Shaping a nanobody against a Moritella acetyltransferase

The target is ribosomal-protein-L7p-serine acetyltransferase from Moritella: MKLNVTENIELLSLEEGDALTILNLVESSRPQLEMYLYWVDGVRDEVSAHKYIVERLHSGLLGSRWFKIKFNTQVCGVFGIKSISTESGVAEVGYWLSHAVHGNGIIVNIIAQLSSFLLERTDAKIMEFRCLENNISSIRVAKKSGAELVGSIPNYMNAGNENQDLHIYQLQLQA

The starting nanobody, numbered sequentially along its chain, is: QVQLQESGGGLVQAGGSLRLSCAASGNSFSTDFMGWYRQAPGKEREFVAAILATGSTEYADSVKGRFTISRDNAKNTVYLQMNSLKPEDTAVYYCASLTTGYWGQGTQVTVSS

Predicted structure:
Amino acid sequence: MKLNVTENIELLSLEEGDALTILNLVESSRPQLEMYLYWVDGVRDEVSAHKYIVERLHSGLLGSRWFKIKFNTQVCGVFGIKSISTESGVAEVGYWLSHAVHGNGIIVNIIAQLSSFLLERTDAKIMEFRCLENNISSIRVAKKSGAELVGSIPNYMNAGNENQDLHIYQLQLQA
Amino acid sequence: QVQLQESGGGLVQAGGSLRLSCAASGNSFSTDFMGWYRQAPGKEREFVAAILATGSTEYADSVKGRFTISRDNAKNTVYLQMNSLKPEDTAVYYCASLTTGYWGQGTQVTVSS
């Protein structure tokens, strides 16, 4: 599956064959990714990178769908719809980017395009982002996308981080 | 002002299950953001689980797959189903309103090996 986001940004279905590509991206940005992403420490070789992909592609969660992000023809990160709740219409999303491509508006553009996709193809009404309080760039992306803070979880712990709050942002999807 | 009362704690053997309940008073429970925290002796209070008014949930990594938070808005009650309990889960468990910052008095859970 392929989604054209802008002339420079594409989403392609994440595939098991992407393991080496994922490993190389993680290694090149490891210090920045490890600050906020619990799973990064577990991605150390092609086998563990393959496991990262398989766990997401076969999570069993309703509405789960995972993409590799291409910017200027190069794979630079991952964007995922982790799950979609049929009761609340909440689509929880997550993503990461190679440090080298930060500041190019990639994720904000993806969110705008996926809003239309979610409304047309799913029962989703809300896109939800969960950001550690010290992950300033993730918070800025959520705010720039029009998401609003709907709650915080005090003293939330994640792999690699201690005593950080988790902020929960929600974006109402527009028709 | 929200008042919170936990119940359902006790002594259980490792591998066992308990279900904690938190009865809340207040007119806005259905829009409230609720959570469970725990504090072992000599340790800081730590996050366990949270549930938003929308039903979205979040869990600490140490309890994922073993604990389930749920809510019953008609009864103004939040539950924590704890399965596959380990001695490391021994603590006082606190219910919290994350919207208002109020806490319950806590209920003791003790998991014996």

All structures and binding outcomes here are computed predictions, and none has been measured.

True or false: changing the binder's phenylalanine 33 to glycine and leucine 52 to tyrosine strengthens predicted binding. Phe33, in CDR1, lies against the target's Gly151, Ser152 and Ile153, and Leu52, in CDR2, against its Ile168. False; predicted binding gets much weaker, with no reliable pose. Glycine may leave a hollow, or tyrosine may crowd the strands. The starting design remains the template, the best so far.

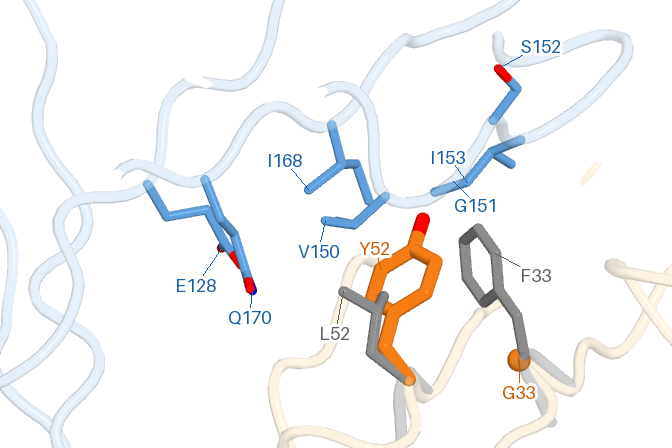
Gly33 and Tyr52 are overlaid on the earlier pose near target Gly151, Ile153 and Ile168, with old side chains gray, new ones orange and target residues blue. The close-ups each come from a single predicted structure, whose polar contacts are dashed; the description keeps to bonds found in a majority of the models.

Would phenylalanine 33 to asparagine, with threonine 57 to aspartate, be expected to raise or lower binding? Phe33 covers that same strand, while Thr57 in CDR2 hydrogen-bonds through its backbone to the target's Arg130. Raise it, most likely, and this candidate becomes the template. Asn33 only grazes the strand and Asp57 keeps the backbone bond, while the binder's Leu52 reaches target Val150 and its Ser56 bonds to target Gln170. CDR2 may simply settle better.

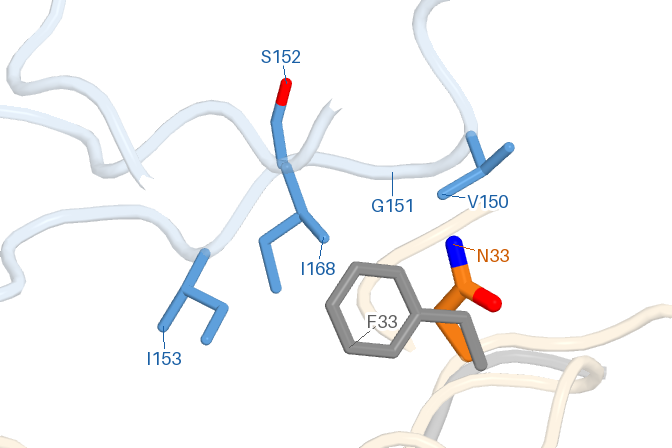
Phenylalanine 33 to asparagine is shown beside target Val150, Gly151 and Ser152.

Is it deleterious to change leucine 52 to tyrosine, aspartate 57 to lysine and leucine 98 to isoleucine? On the target, Leu52 touches Val150, Gly151 and Ile168, Asp57 bonds to Arg130, and CDR3's Leu98 meets Ile153 and Pro154. Yes, severely so in the prediction, which finds no dependable pose. Tyr52 recurs, making bulk a suspect, though lysine could also repel the target's arginine.

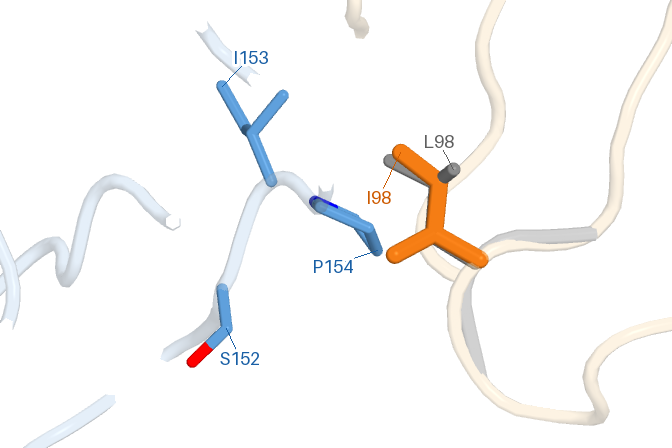
Leucine 98 to isoleucine is overlaid on the earlier pose near target Ile153 and Pro154.

Are threonine 99 to asparagine and glycine 101 to arginine together beneficial, detrimental or neutral? Neither CDR3 residue has a lasting contact with the target. Beneficial, by prediction, and both join the template. Asn99 makes no stable contact here, but Arg101 rests against the target's Pro154 and forms a salt bridge with its Asp165. A long, positive side chain reaching an acidic loop plausibly explains the gain.

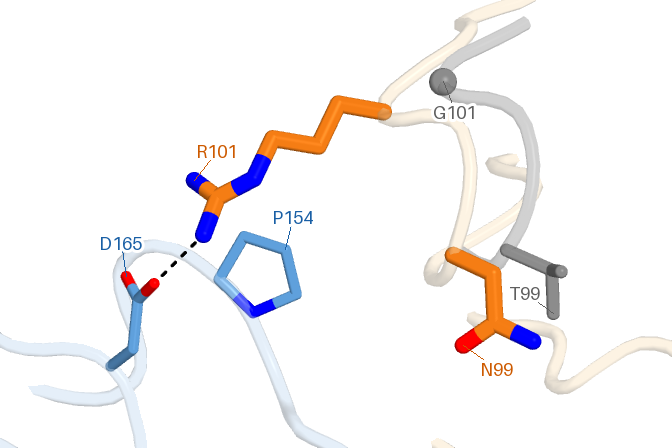
Threonine 99 to asparagine and glycine 101 to arginine appear with target Pro154 and Asp165.

Would leucine 52 to isoleucine, threonine 54 to isoleucine and serine 56 to asparagine improve our hit? In CDR2, Leu52 touches the target's Ile168, Thr54 skims its Ser88, Val150 and Gln170, and Ser56 bonds to its Glu128 and Gln170. Yes, a predicted improvement, and all three are kept. Ile52 adds target Ile153, and Ile54's backbone bonds to target Gln170. Asn56 bonds to target Ser83 and Glu92 and, through its backbone, Arg130. An amide both donates and accepts hydrogen bonds, which may suit this polar patch, though the credit is shared.

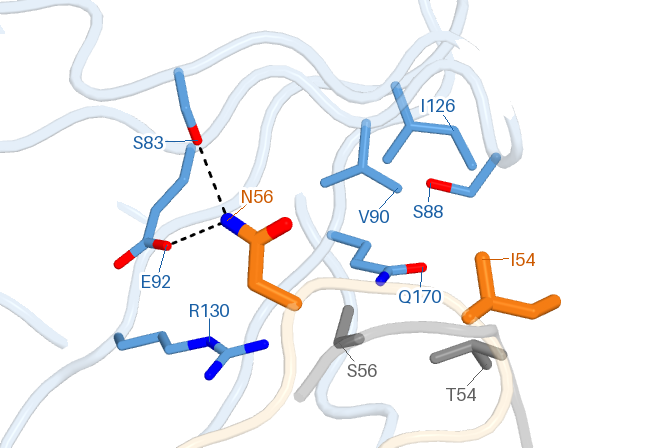
Threonine 54 to isoleucine and serine 56 to asparagine appear among target Ser83, Glu92, Arg130 and Gln170.

True or false: isoleucine 54 to threonine, asparagine 56 to serine and arginine 101 to lysine strengthen predicted binding. Ile54 and Asn56 hold the bonds just described, and Arg101 engages the target's Ser152, Pro154 and Asp165. False; predicted binding weakens, so the template stays. Thr54 bonds to target Gln170 and Ser56 to target Glu128 and Gln170, but Lys101 merely brushes target Pro154. The lost salt bridge may contribute.

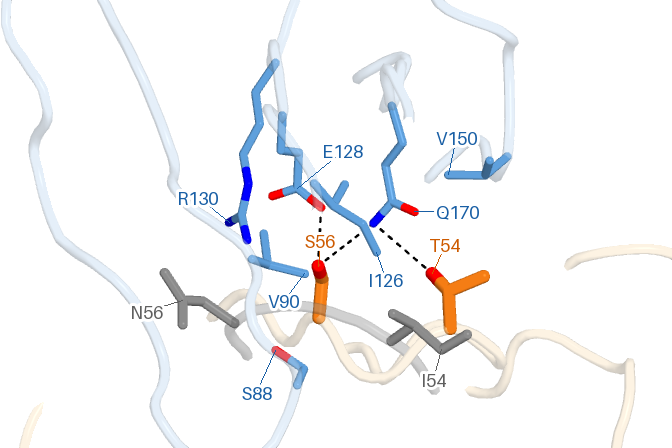
Isoleucine 54 to threonine and asparagine 56 to serine appear near target Glu128, Arg130 and Gln170.

Should aspartate 57 to threonine, with tyrosine 59 to phenylalanine, raise or lower binding? Asp57 now only grazes the target's Arg130, and Tyr59, also in CDR2, has no regular partner there. Lower it sharply, most likely, and no convincing pose emerges. The contacts do not explain this.

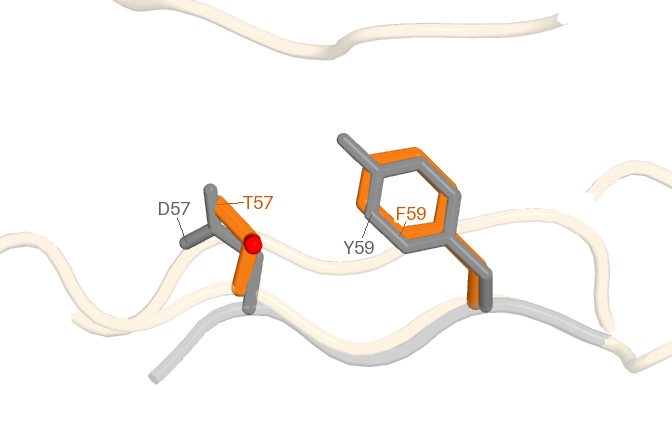
Aspartate 57 to threonine and tyrosine 59 to phenylalanine are shown, with no target residue close enough to draw.

Is glycine 55 to methionine, with asparagine 56 to serine, deleterious? Gly55 lightly touches the target's Ser88, Val90, Glu128 and Arg130, and Asn56 bonds to its Ser83, Glu92 and Arg130. Yes, strongly, in the model. Met55 nestles against target Ser88, Val90 and Ile126, but Ser56 bonds only to target Glu128, and the binder's Ile54 and Arg101 lose hydrogen bonds. Glycine's flexibility may matter more than the added packing.

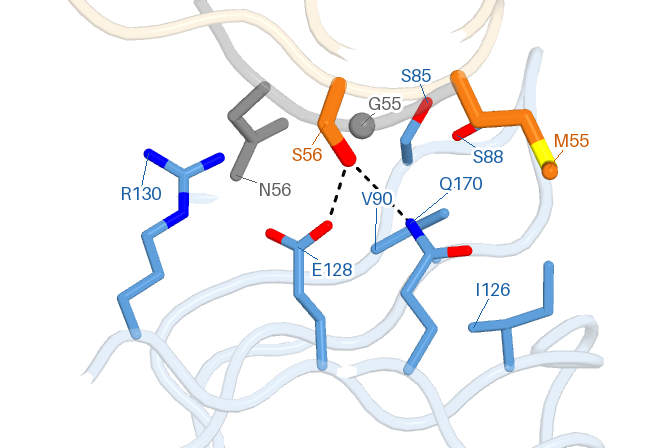
Glycine 55 to methionine and asparagine 56 to serine appear near target Ser88, Val90, Ile126 and Glu128.

How would you class asparagine 56 to serine with arginine 101 to lysine: beneficial, detrimental or neutral? Asn56 holds the target's polar patch, and Arg101 its Ser152, Pro154 and Asp165. Detrimental, by prediction. Ser56 retains only the backbone bond to target Arg130. Lys101 keeps the packing and salt bridge but loses target Ser152, suggesting that charge alone cannot make up for the missing hydrogen bonds.

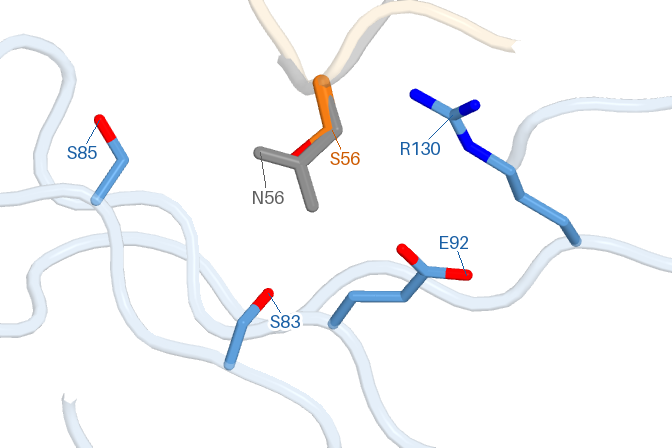
Asparagine 56 to serine is shown with target Ser83, Ser85, Glu92 and Arg130.

Would a candidate with isoleucine 52 to leucine and arginine 101 to lysine improve on the template? Ile52 sits against the target's Ile153 and Ile168, and Arg101 bridges to its Asp165. No, a large predicted setback, without a trustworthy pose. Each new residue has appeared in a bound model before, so the combination may be responsible; contacts cannot settle it.

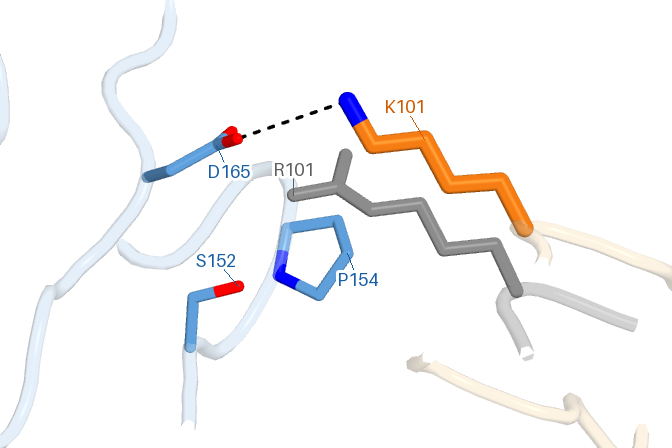
Arginine 101 to lysine is shown with target Ser152, Pro154 and Asp165.

True or false: asparagine 56 to glutamate and arginine 101 to serine strengthen predicted binding. Asn56's partners include the target's Glu92, and Arg101's include its Asp165. False; predicted binding falls steeply. Glu56 keeps only the backbone bond to target Arg130, and Ser101 has no steady partner. Serine is probably too short, and glutamate may be repelled by the target's nearby acids.

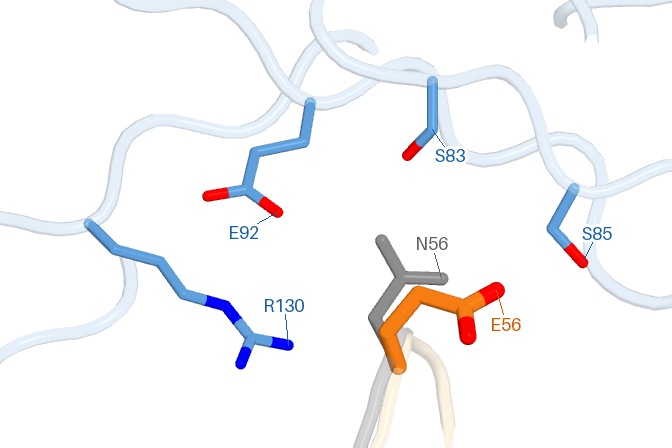
Asparagine 56 to glutamate is shown with target Ser83, Ser85, Glu92 and Arg130.

Would asparagine 33 to phenylalanine and aspartate 57 to threonine, both reversions, be expected to raise or lower binding? Asn33 skims the target's Val150 and Gly151, and Asp57 its Arg130. Raise it, most likely, and both enter the template. Phe33 covers target Val150, Gly151, Ser152 and Ile168, and Thr57's backbone bonds to target Arg130. The binder's Gly55 gains a backbone bond to target Ser85, and its Asn56 bonds to target Glu128 and Arg130. The opposite pair helped earlier, so the preference seems to depend on the surrounding loops. Threonine's acceptance here also casts suspicion on the earlier Phe59.

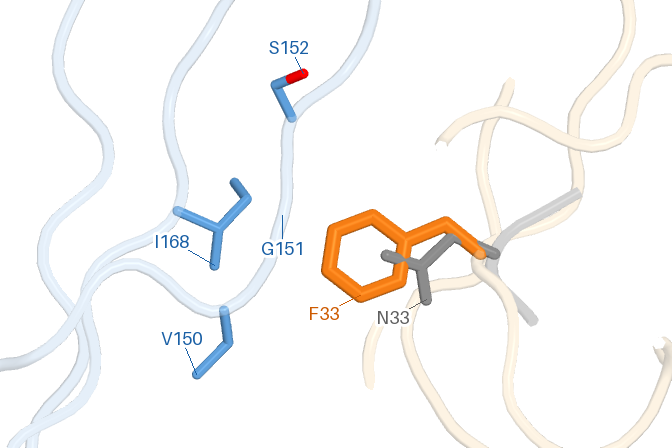
Asparagine 33 to phenylalanine is shown with target Val150, Gly151, Ser152 and Ile168.

Is isoleucine 52 to threonine, with threonine 57 to proline, deleterious? Ile52 leans on the target's Ile168, and Thr57's backbone bonds to its Arg130. Yes, the predicted loss is large. Thr52 has no lasting contact, Pro57 hardly meets that arginine, and the binder's Gly55 and Asn56 lose bonds. Threonine offers less nonpolar surface, and proline, lacking a backbone NH, probably disrupts the loop's pairing with the target strand.

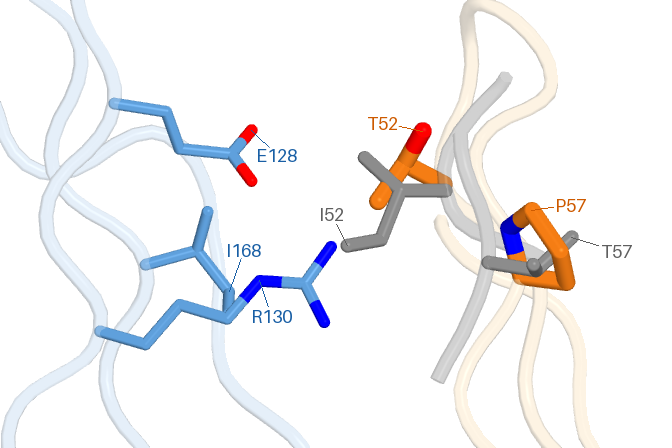
Isoleucine 52 to threonine and threonine 57 to proline appear with target Glu128, Arg130 and Ile168.

Are phenylalanine 33 to leucine, glycine 55 to valine and arginine 101 to asparagine beneficial, detrimental or neutral? On the target, Phe33 covers the Val150 strand, Gly55 bonds to Ser85, and Arg101 holds Pro154 and Asp165. Highly detrimental, by prediction, with no credible pose. Less packing, a stiffer turn and a lost charge could each contribute.

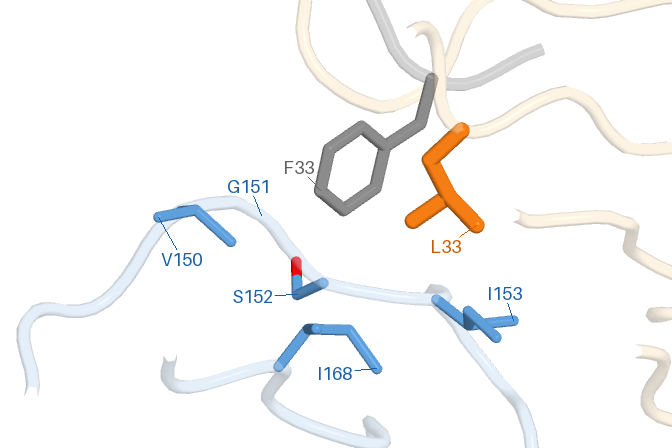
Phenylalanine 33 to leucine is shown near target Val150, Gly151, Ser152 and Ile168.

Would isoleucine 54 to asparagine with threonine 57 to phenylalanine improve our hit? Ile54 brushes the target's Glu87 and Ser88, and Thr57's backbone bonds to its Arg130. No, a predicted setback. Asn54 makes only glancing contacts and Phe57 keeps the backbone bond, but the binder's Gly55 and Asn56 lose their bonds to target Ser85 and Arg130, respectively. A shift in the loop is a plausible cause.

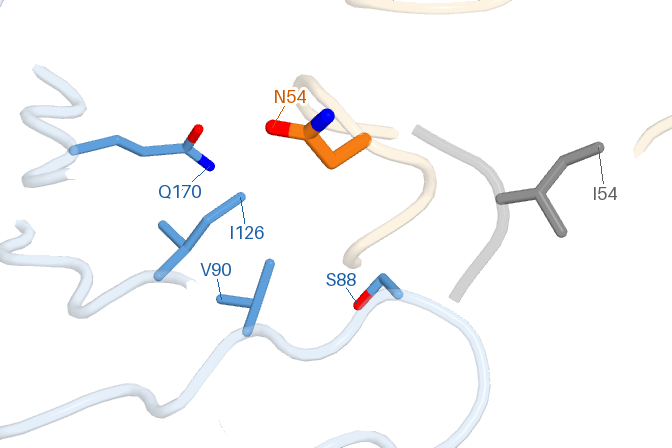
Isoleucine 54 to asparagine is shown near target Ser88, Val90, Ile126 and Gln170, with the old binder overlaid on the new pose.

The best design, predicted to bind far better than the start, carries the replacements Ile52, Ile54, Asn56, Asn99 and Arg101: QVQLQESGGGLVQAGGSLRLSCAASGNSFSTDFMGWYRQAPGKEREFVAAIIAIGNTEYADSVKGRFTISRDNAKNTVYLQMNSLKPEDTAVYYCASLNTRYWGQGTQVTVSS

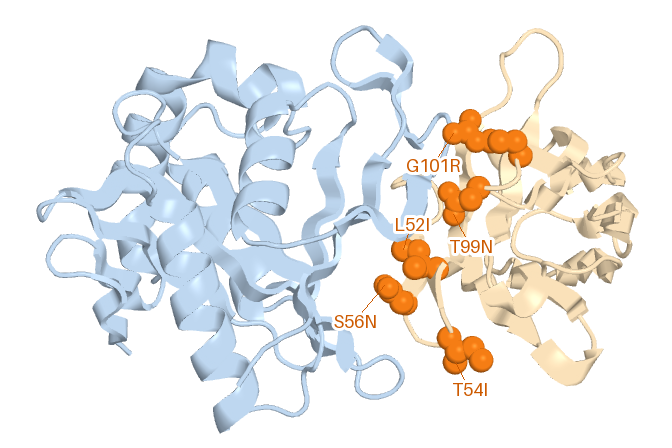
The final complex shows the target in pale blue, the binder in pale orange and the side chains changed from the start as orange spheres.

What does this target want? The predictions favor nonpolar cover over its Val150 to Pro154 stretch, Tyr156 and Ile168, supplied by the binder's Phe33, Tyr37, Phe47, Ala50, Ile52 and Leu98. Tyr37 and Asn99 add hydrogen bonds to the target's backbone. Around the target's Ser85, Glu128 and Arg130, they favor a flexible Gly55, an amide at 56, an available backbone at 57 and the negative Glu58, which pairs with that arginine. At 101 they favor arginine, reaching the target's Pro154 and Asp165.

They disfavor candidates with tyrosine or threonine at 52, a side chain at 55, proline at 57, or substitutes for Asn56 and Arg101. Because the replacements came in groups, these preferences are inferences, and positions 33 and 57 suggest that they can change as the rest of the binder does.